Student: The target is nicotinate-nucleotide adenylyltransferase from Zhouia amylolytica: MKTFIFGLVFLGFTNLTAAQEVIASVNYDNSSFKSELTTPLKNSEYLSNFDTKNVSEVISDFQKYVANYDLANAKIYTSEDPSIYHISFSEGNNRVEATYNQEGALISCIEKYENVRLPLTISSKIARQYPDWEFNKVHCTIKYVKNSDAIIAYEVAIKKDSKRKTVKYTL

The starting design is an 83-residue minibinder: MLSEEEKREIFLEILNFLIEEGIREAAEAGIELGEEERAAILAEAIRQAEEIFPSAVRDAERSKARRTGEAGKLKVDVERTPV

In silico complex, binder last:
Amino acid sequence: MKTFIFGLVFLGFTNLTAAQEVIASVNYDNSSFKSELTTPLKNSEYLSNFDTKNVSEVISDFQKYVANYDLANAKIYTSEDPSIYHISFSEGNNRVEATYNQEGALISCIEKYENVRLPLTISSKIARQYPDWEFNKVHCTIKYVKNSDAIIAYEVAIKKDSKRKTVKYTL
Amino acid sequence: MLSEEEKREIFLEILNFLIEEGIREAAEAGIELGEEERAAILAEAIRQAEEIFPSAVRDAERSKARRTGEAGKLKVDVERTPV
């Protein structure tokens, strides 16, 4: 069974000791989850649609902010009149248009992200289907409605020499 | 530009993704995972990771380069509609 597995790993790393330390750290005990005493998550139905297989960390972090938005402290919030709240979030290349009910539950949202990292689910498909093509631009759109699965769509502009192509993936 | 540590983290991320994929495929095929089967999954994952790694690094570098700059200011606009 002795193969050249370590030889292939070393081609990706210039130092045997560093490669072994990185591999060992991946197998490290996950006792850090005692820190689950961090902020409780709101809107868990919304957040349950997402993981590292379909969104990047940049997207996930922005979604957590939206999910845990403190609606009750907004200036125009009122508990006296039944209302729906439309909130526009923007930060650089991140844009979310969200609709909350009076209790702060997400009714729906539309999210748009520019030039985020592709999840490996998508990037590996592109690397296999279009070898030697470069990623030029990435656009991610997410649509969510309460009690429904989110729709996650990626538009990826790729290029090779003078050739250009846009490929689309819905998750 | 990504540091060597960042590149190493990407490689491990790819490797982990491919190992999980190989484990799932073995389970779907009814293959029991002994020492020999796990070694084969790892070897194939390393081979595929070497193929994917350059593209993944370029994607990460592109994302970092294109998102550097004015990404820091959060704006929140709230509108209330009575029901």

How does it sit?

Tutor: Every structure and outcome here is a computed prediction, untested by experiment. The binder's first helix rests Ile14 and Phe17 against the target's Leu120, and its second helix runs along the target's loop around Arg117. Binder residues 75 to 81 form a strand that pairs with the target's strand from Ile84 to Ser90.

Student: The first variant changes Ile10 to Phe and Ile52 to Met. Ile10 only grazes the target's Arg117, and Ile52 its Ser124 and Arg128. In which direction does the pair push binding?

Tutor: Downward, by prediction. Phe10 meets the target's Arg117 and Met52 its Leu120, but the binder shifts and loses salt bridges to target Arg117 and Arg128. Those losses may outweigh the added packing.

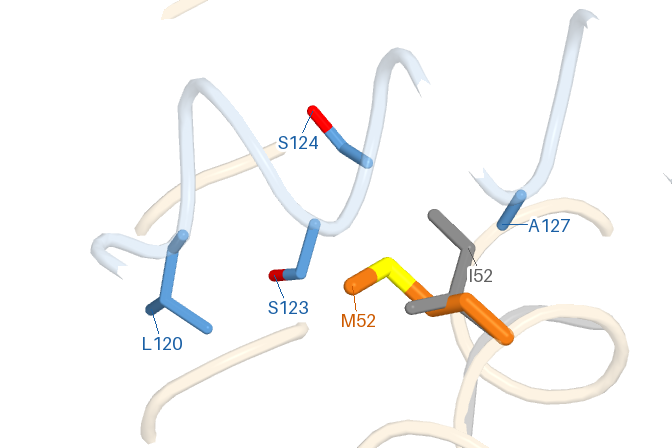
Ile52 to Met near target Leu120 and Ser124, with the old side chain gray and overlaid on the new pose, the new one orange and target residues blue. Each close-up shows one of several predicted models, with close polar atoms joined by dashes; some don't hold up in repeat predictions, and the text doesn't count them.

Student: Binder Phe17 lies against the target's Leu120, Thr121 and Ser124. Should I prioritize Phe17 to Asp?

Tutor: No, deprioritize it; predicted binding falls. Of those partners, Asp17 keeps only Leu120, and the pose moves. A small, charged side chain is probably a poor cover for a leucine.

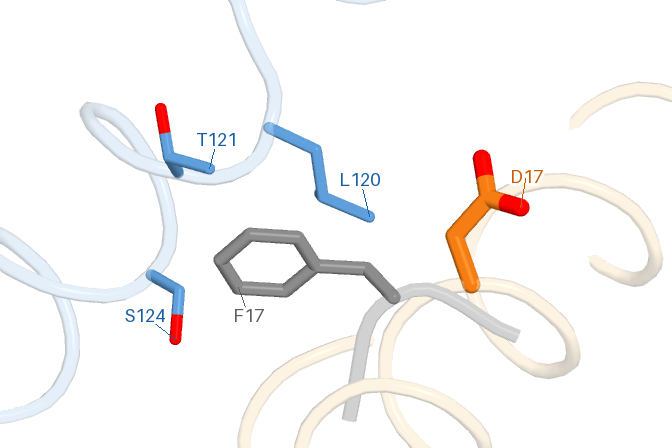
Phe17 to Asp beside target Leu120, Thr121 and Ser124.

Student: Arg8, in the binder's first helix, has no lasting target contact. Would Arg8 to Tyr make a stronger or weaker candidate?

Tutor: Weaker, the prediction suggests. Tyr8 finds no partner either, although binder Arg67 gains contact with target Val58. The contacts don't explain the decline.

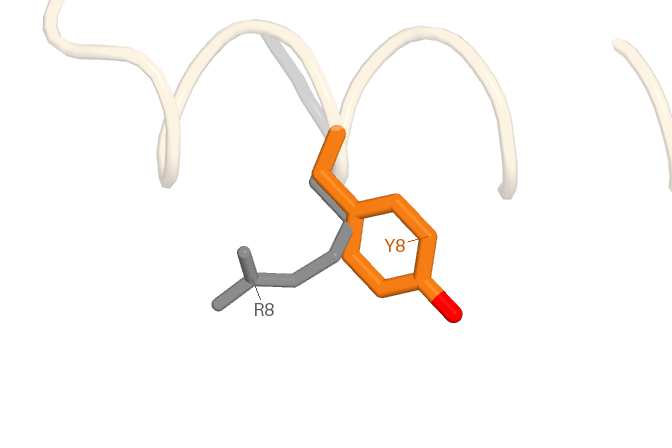
Arg8 to Tyr, overlaid in the new pose, with no target residue close enough to draw.

Student: Binder Asp59 hydrogen-bonds to the backbone of target Leu118 and touches target Phe135. Binder Leu74, in a loop, nestles against the target's Phe62, Tyr65 and Glu91. Suppose someone changes Asp59 to Thr and Leu74 to Thr. Is that an upgrade?

Tutor: No, a large predicted downgrade. The variant cannot be placed reliably, so its contacts are unknown. Threonine may cover that aromatic patch less well than leucine, but either substitution could be responsible.

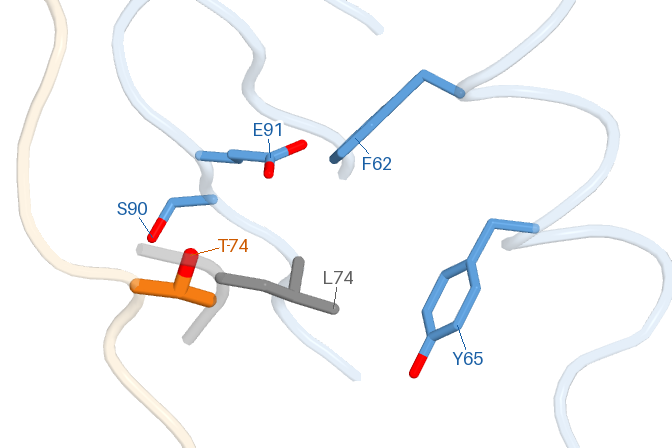
Leu74 to Thr, laid onto the earlier pose beside target Phe62, Tyr65 and Glu91.

Student: Binder Ile14 touches target Leu120. Binder Arg67 hydrogen-bonds to the target's Asn94 and Glu114 backbone, and lies along its Asn115 and Val116. Give me a call on Ile14 to Arg with Arg67 to Thr: keep, cut or indifferent?

Tutor: Cut; modelled binding worsens sharply, and no trustworthy pose emerges. Putting charge against a leucine and shortening a long hydrogen-bond donor could both hurt.

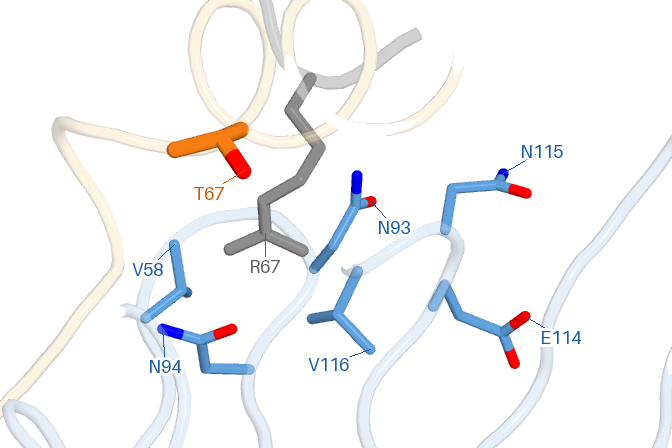
Arg67 to Thr, laid onto the earlier pose near target Asn94, Glu114, Asn115 and Val116.

Student: Next, that same Arg67 to Glu comes with Lys75 to Arg, where the binder's backbone pairs with target Ser90. Better binder, worse or equivalent?

Tutor: Worse, as computed. Arg75 keeps the pairing, but Glu67 has no stable partner, the pose shifts, and binder Asp59 lets go of target Leu118. The charge reversal is the likelier cause, though it isn't tested alone.

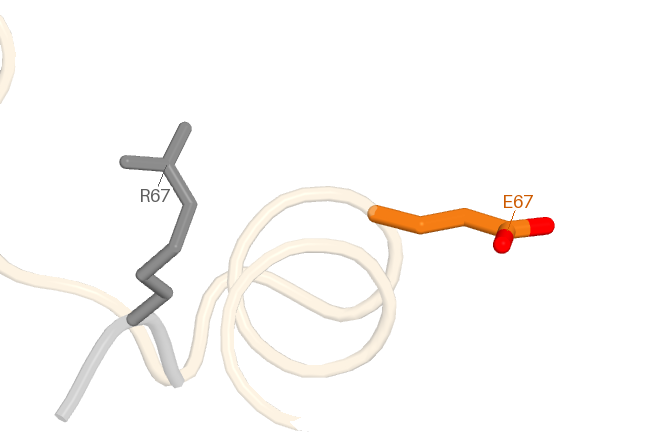
Arg67 to Glu, overlaid in the new pose, with no target residue near enough to show.

Student: Back at the binder's unengaged position 8, which way does Arg8 to Met push binding?

Tutor: Downward, in the prediction. Met8 reaches the target's Leu8, but the binder moves, and its Asp59 and Ser63 lose packing on target Leu118 and Arg117. Since tyrosine also fares worse here, the arginine may help indirectly, perhaps through its charge.

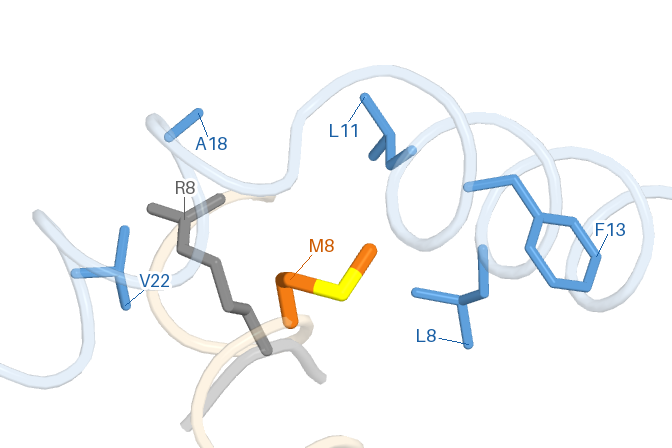
Arg8 to Met near target Leu8, Leu11 and Phe13.

Student: In the binder's second helix, Ile46 touches target Leu8, while Glu51 has no regular partner. Should I prioritize Ile46 to Pro with Glu51 to Arg?

Tutor: Yes, prioritize it; predicted binding rises, and this variant replaces the starting design as the incumbent. Pro46 makes no persistent contact, but Arg51 hydrogen-bonds to the target's backbone at Ala127, Tyr130, Pro131 and Trp133. Arginine suits the carbonyl oxygens left exposed where a helix ends, which plausibly explains the gain, although proline could contribute by reshaping the binder's helix. The pose also adjusts: binder Glu25 gains a salt bridge to target Arg128, and binder Arg24 no longer sits by the like-charged target Lys53.

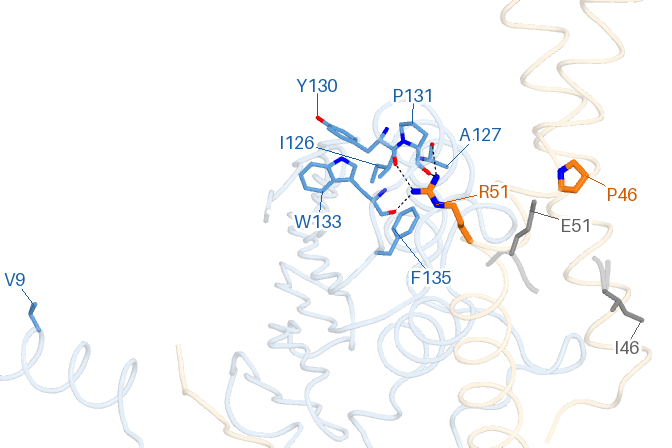
Glu51 to Arg and Ile46 to Pro, with target Val9, Ala127, Tyr130, Pro131 and Trp133.

Student: In this incumbent, Ala56 of the second helix touches target Arg117. Would Ala56 to His be a stronger or weaker candidate?

Tutor: Stronger, it seems from the prediction, so His56 joins Pro46 and Arg51 in the incumbent. It contacts both Arg117 and Leu120 on the target. The ring probably fills space that alanine leaves open, which appears to outweigh contacts lost with target Ser25, Val26 and Asp29.

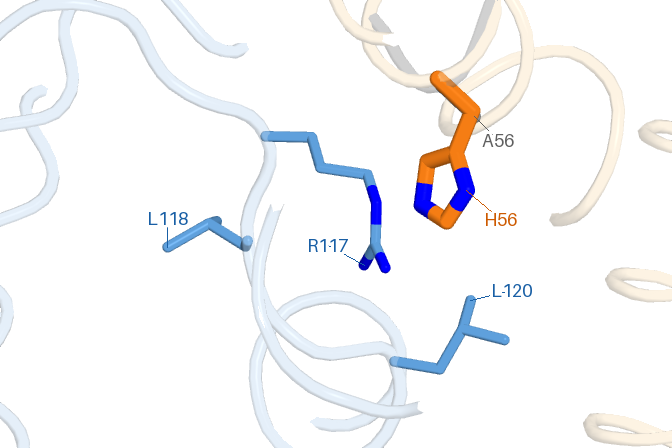
Ala56 to His beside target Arg117, Leu118 and Leu120.

Student: Binder Asp59 now hydrogen-bonds to the target's Ser56 and the backbone of its Glu57, Val58 and Arg117. Binder Ser63 bonds to target Asp61 and touches Glu57. Would Asp59 to Tyr with Ser63 to Ile be an upgrade?

Tutor: No, a steep downgrade in expected binding. The binder adopts a different pose, with Tyr59 against target Phe135 and Val138, and Ile63 against target Asn115 and Val116. The bulkier pair apparently cannot replace the network made by short polar side chains.

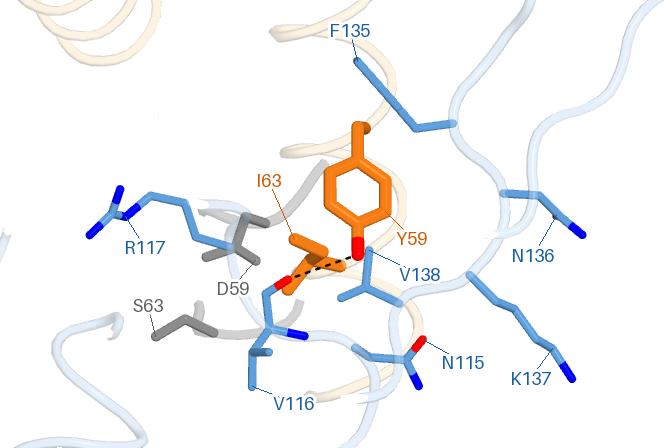
Asp59 to Tyr and Ser63 to Ile, overlaid in the new pose near target Asn115, Val116, Phe135 and Val138.

Student: Binder Ser55 rests on target Arg117. What is your call on Ser55 to Ile: keep, cut or indifferent?

Tutor: Indifferent; computed binding is about flat, so the incumbent stays. Ile55 touches target Phe135 instead, while binder Asp59 gains a salt bridge to target Arg117 and loses packing on Val58. It looks like an even trade.

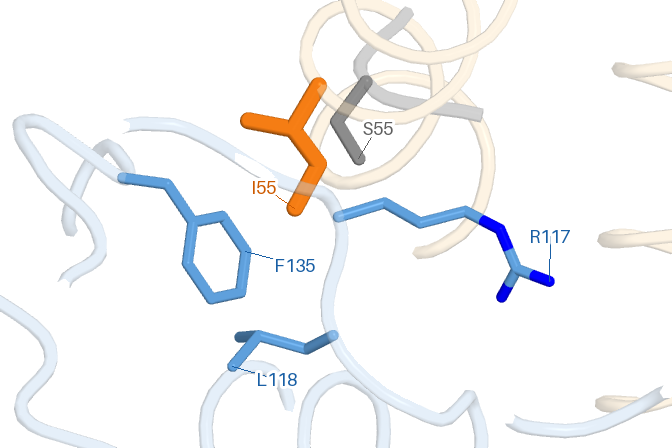
Ser55 to Ile near target Arg117, Leu118 and Phe135.

Student: Now evaluate Ser55 to Ile together with Gly22 to Ala, at a first-helix position without a consistent target contact. Better, worse or equivalent?

Tutor: Equivalent, as modelled. Ala22 stays unengaged, and Ile55 touches both Arg117 and Phe135 of the target. Extra nonpolar contact here again seems to add little.

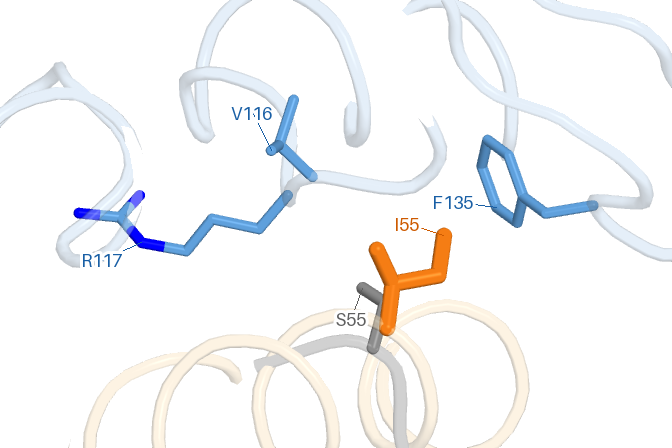
Ser55 to Ile beside target Val116, Arg117 and Phe135.

Student: Binder Leu18 contacts target Ser124, and binder Ile52 sits against target Leu120 and Ser123. Where do Leu18 to Val and Ile52 to Trp push binding?

Tutor: Downward, according to the prediction. Val18 falls out of contact, and Trp52 lies against target Ser123 and Phe135. The binder shifts, and its Arg51 loses the hydrogen bond to target Ala127. Valine may be too short, tryptophan too bulky, or both.

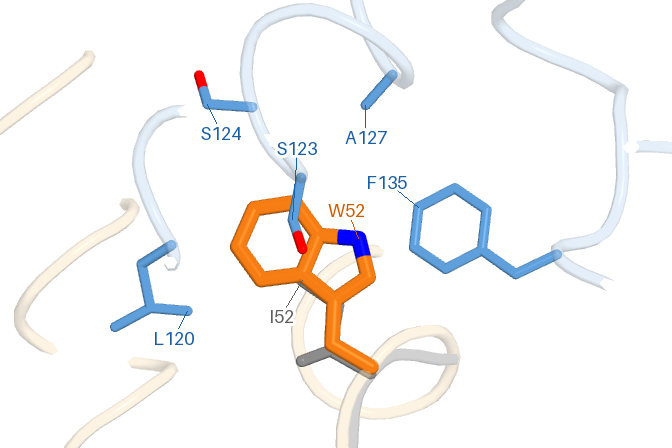
Ile52 to Trp, overlaid in the new pose among target Leu120, Ser123, Ala127 and Phe135.

Student: In the binder's strand, Asp77 pairs backbone to backbone with target Ser88. Should I prioritize Asp77 to Thr?

Tutor: No particular reason to; predicted binding is essentially unchanged. Thr77 keeps the pairing and touches target Val26, while its neighbours regain contacts with target Ser25, Val26 and Asp29. The backbone bond, which either residue supplies, probably matters more.

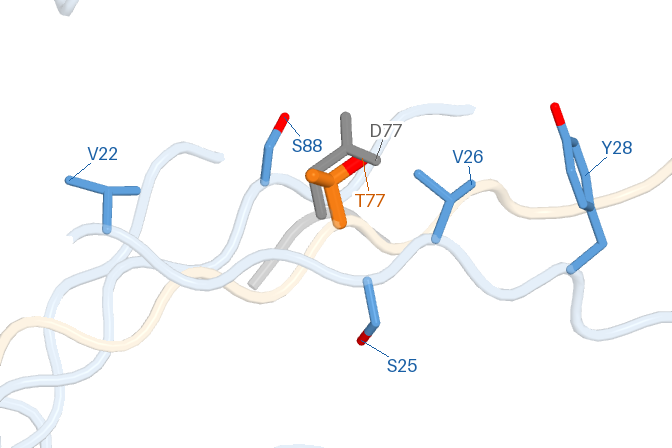
Asp77 to Thr near target Ser25, Val26 and Ser88.

Student: The incumbent's Phe17 covers target Leu120 and Thr121, and its Ile52 also leans on that leucine. Would Phe17 to Leu with Ile52 to Met be stronger or weaker?

Tutor: Weaker, the modelling suggests. Leu17 retains only target Leu120, which Met52 leaves to lie on target Ser123 and Ser124. Binder Ile14 loses the leucine too. Even conservative substitutions seem able to loosen this cluster.

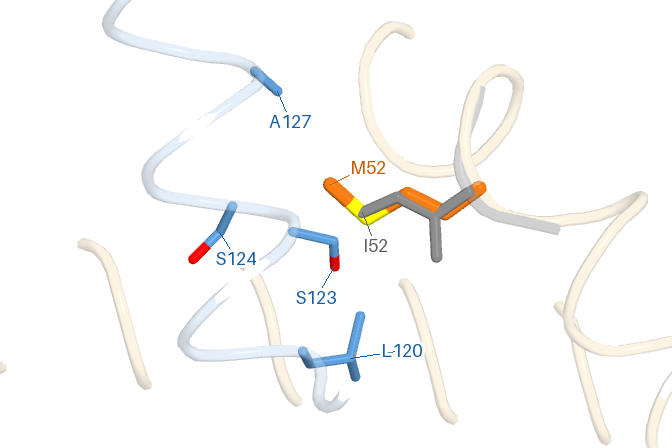
Ile52 to Met, overlaid in the new pose beside target Leu120, Ser123 and Ser124.

Student: Binder Arg80 bonds to the backbone of target Ile76 and lies against the target's Thr78, Ser83 and Tyr85. Binder Thr81 pairs with target Ile84. Suppose we change Arg80 to Gln and Thr81 to Val. An upgrade?

Tutor: No, more of a wash in predicted binding. Gln80 hydrogen-bonds to target Ser83 and still touches Tyr85, while Val81 keeps the backbone pairing and adds side-chain contact with target Ile84. Gains and losses may cancel.

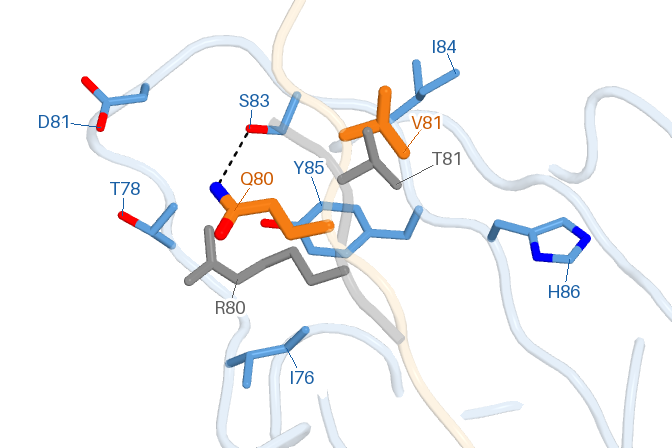
Arg80 to Gln and Thr81 to Val near target Ile76, Ser83, Ile84 and Tyr85.

Student: Binder Gln48 touches target Ala127, and Phe17 still covers target Leu120 and Thr121. Phe17 to Tyr with Gln48 to Leu: keep, cut or indifferent?

Tutor: Cut; computed binding worsens greatly. Tyr17 keeps the old partners and adds target Ser124, but Leu48 disengages. In the shifted pose, binder Ile14 loses target Leu120 and binder Arg51 loses target Ala127. Those losses may be the cost, though neither substitution can be singled out.

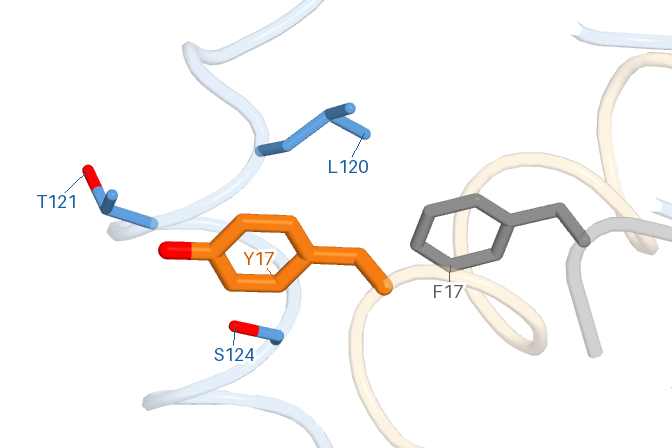
Phe17 to Tyr, overlaid in the new pose beside target Leu120, Thr121 and Ser124.

Student: The binder's Asp77 and Glu79 pair with the backbone of target Ser88 and His86. Evaluate Asp77 to Thr with Glu79 to Thr: better, worse or equivalent?

Tutor: Equivalent, by prediction. Both threonines preserve the pairing, which suggests the acidic side chains are dispensable here.

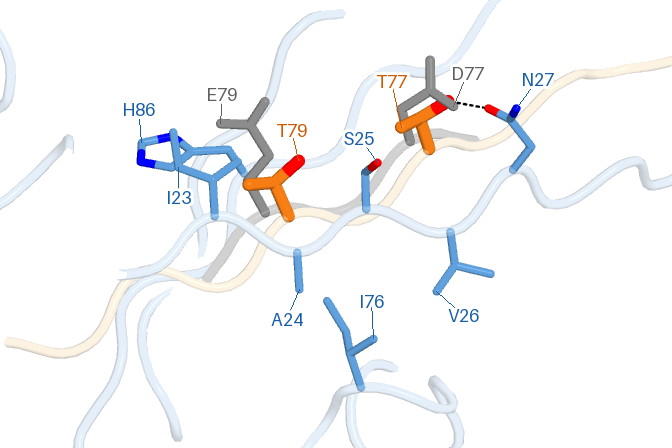
Asp77 to Thr and Glu79 to Thr, overlaid in the new pose near target Ser25, Val26 and His86.

Student: Which design comes out best overall?

Tutor: The one carrying Ile46 to Pro, Glu51 to Arg and Ala56 to His. Its interface is modelled with confidence, and it is predicted to bind far better than the start: MLSEEEKREIFLEILNFLIEEGIREAAEAGIELGEEERAAILAEAPRQAERIFPSHVRDAERSKARRTGEAGKLKVDVERTPV

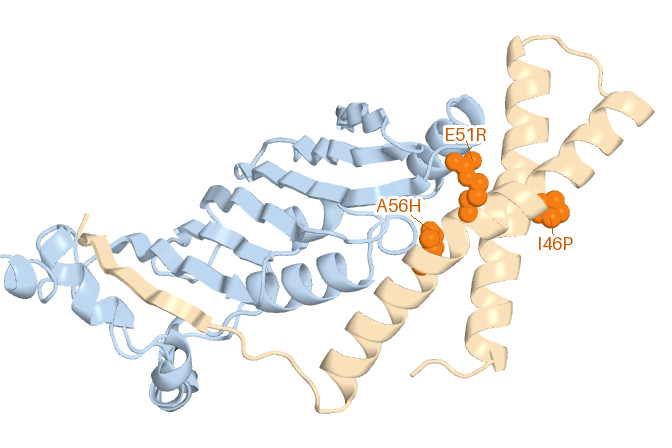
The final complex, with the target pale blue, the binder pale orange and side chains that differ from the start as orange spheres.

Student: So what does this target want from a binder?

Tutor: The predictions favor hydrophobic cover for the target's Leu120, supplied by binder Ile14, Phe17 and Ile52, with His56 spanning that leucine and target Arg117. They favor Arg51, seen only together with Pro46, reaching the target's backbone from Ala127 to Trp133. The best design also keeps short polar side chains at binder positions 59 and 63, Leu74 against target Phe62 and Tyr65, and complementary charges: binder Glu21 and Glu25 at target Arg128, and binder Arg67 at target Asp61.

Along the binder's strand, the predictions favor preserving backbone pairing, and tolerate the side chains tried at 77, 79, 80 and 81. They argue against putting Asp at binder position 17 or replacing Arg8 with Tyr or Met. On the evidence of paired substitutions, they also discourage reshaping the cluster around target Leu120 or giving up the binder's Asp59, Arg67 or Leu74.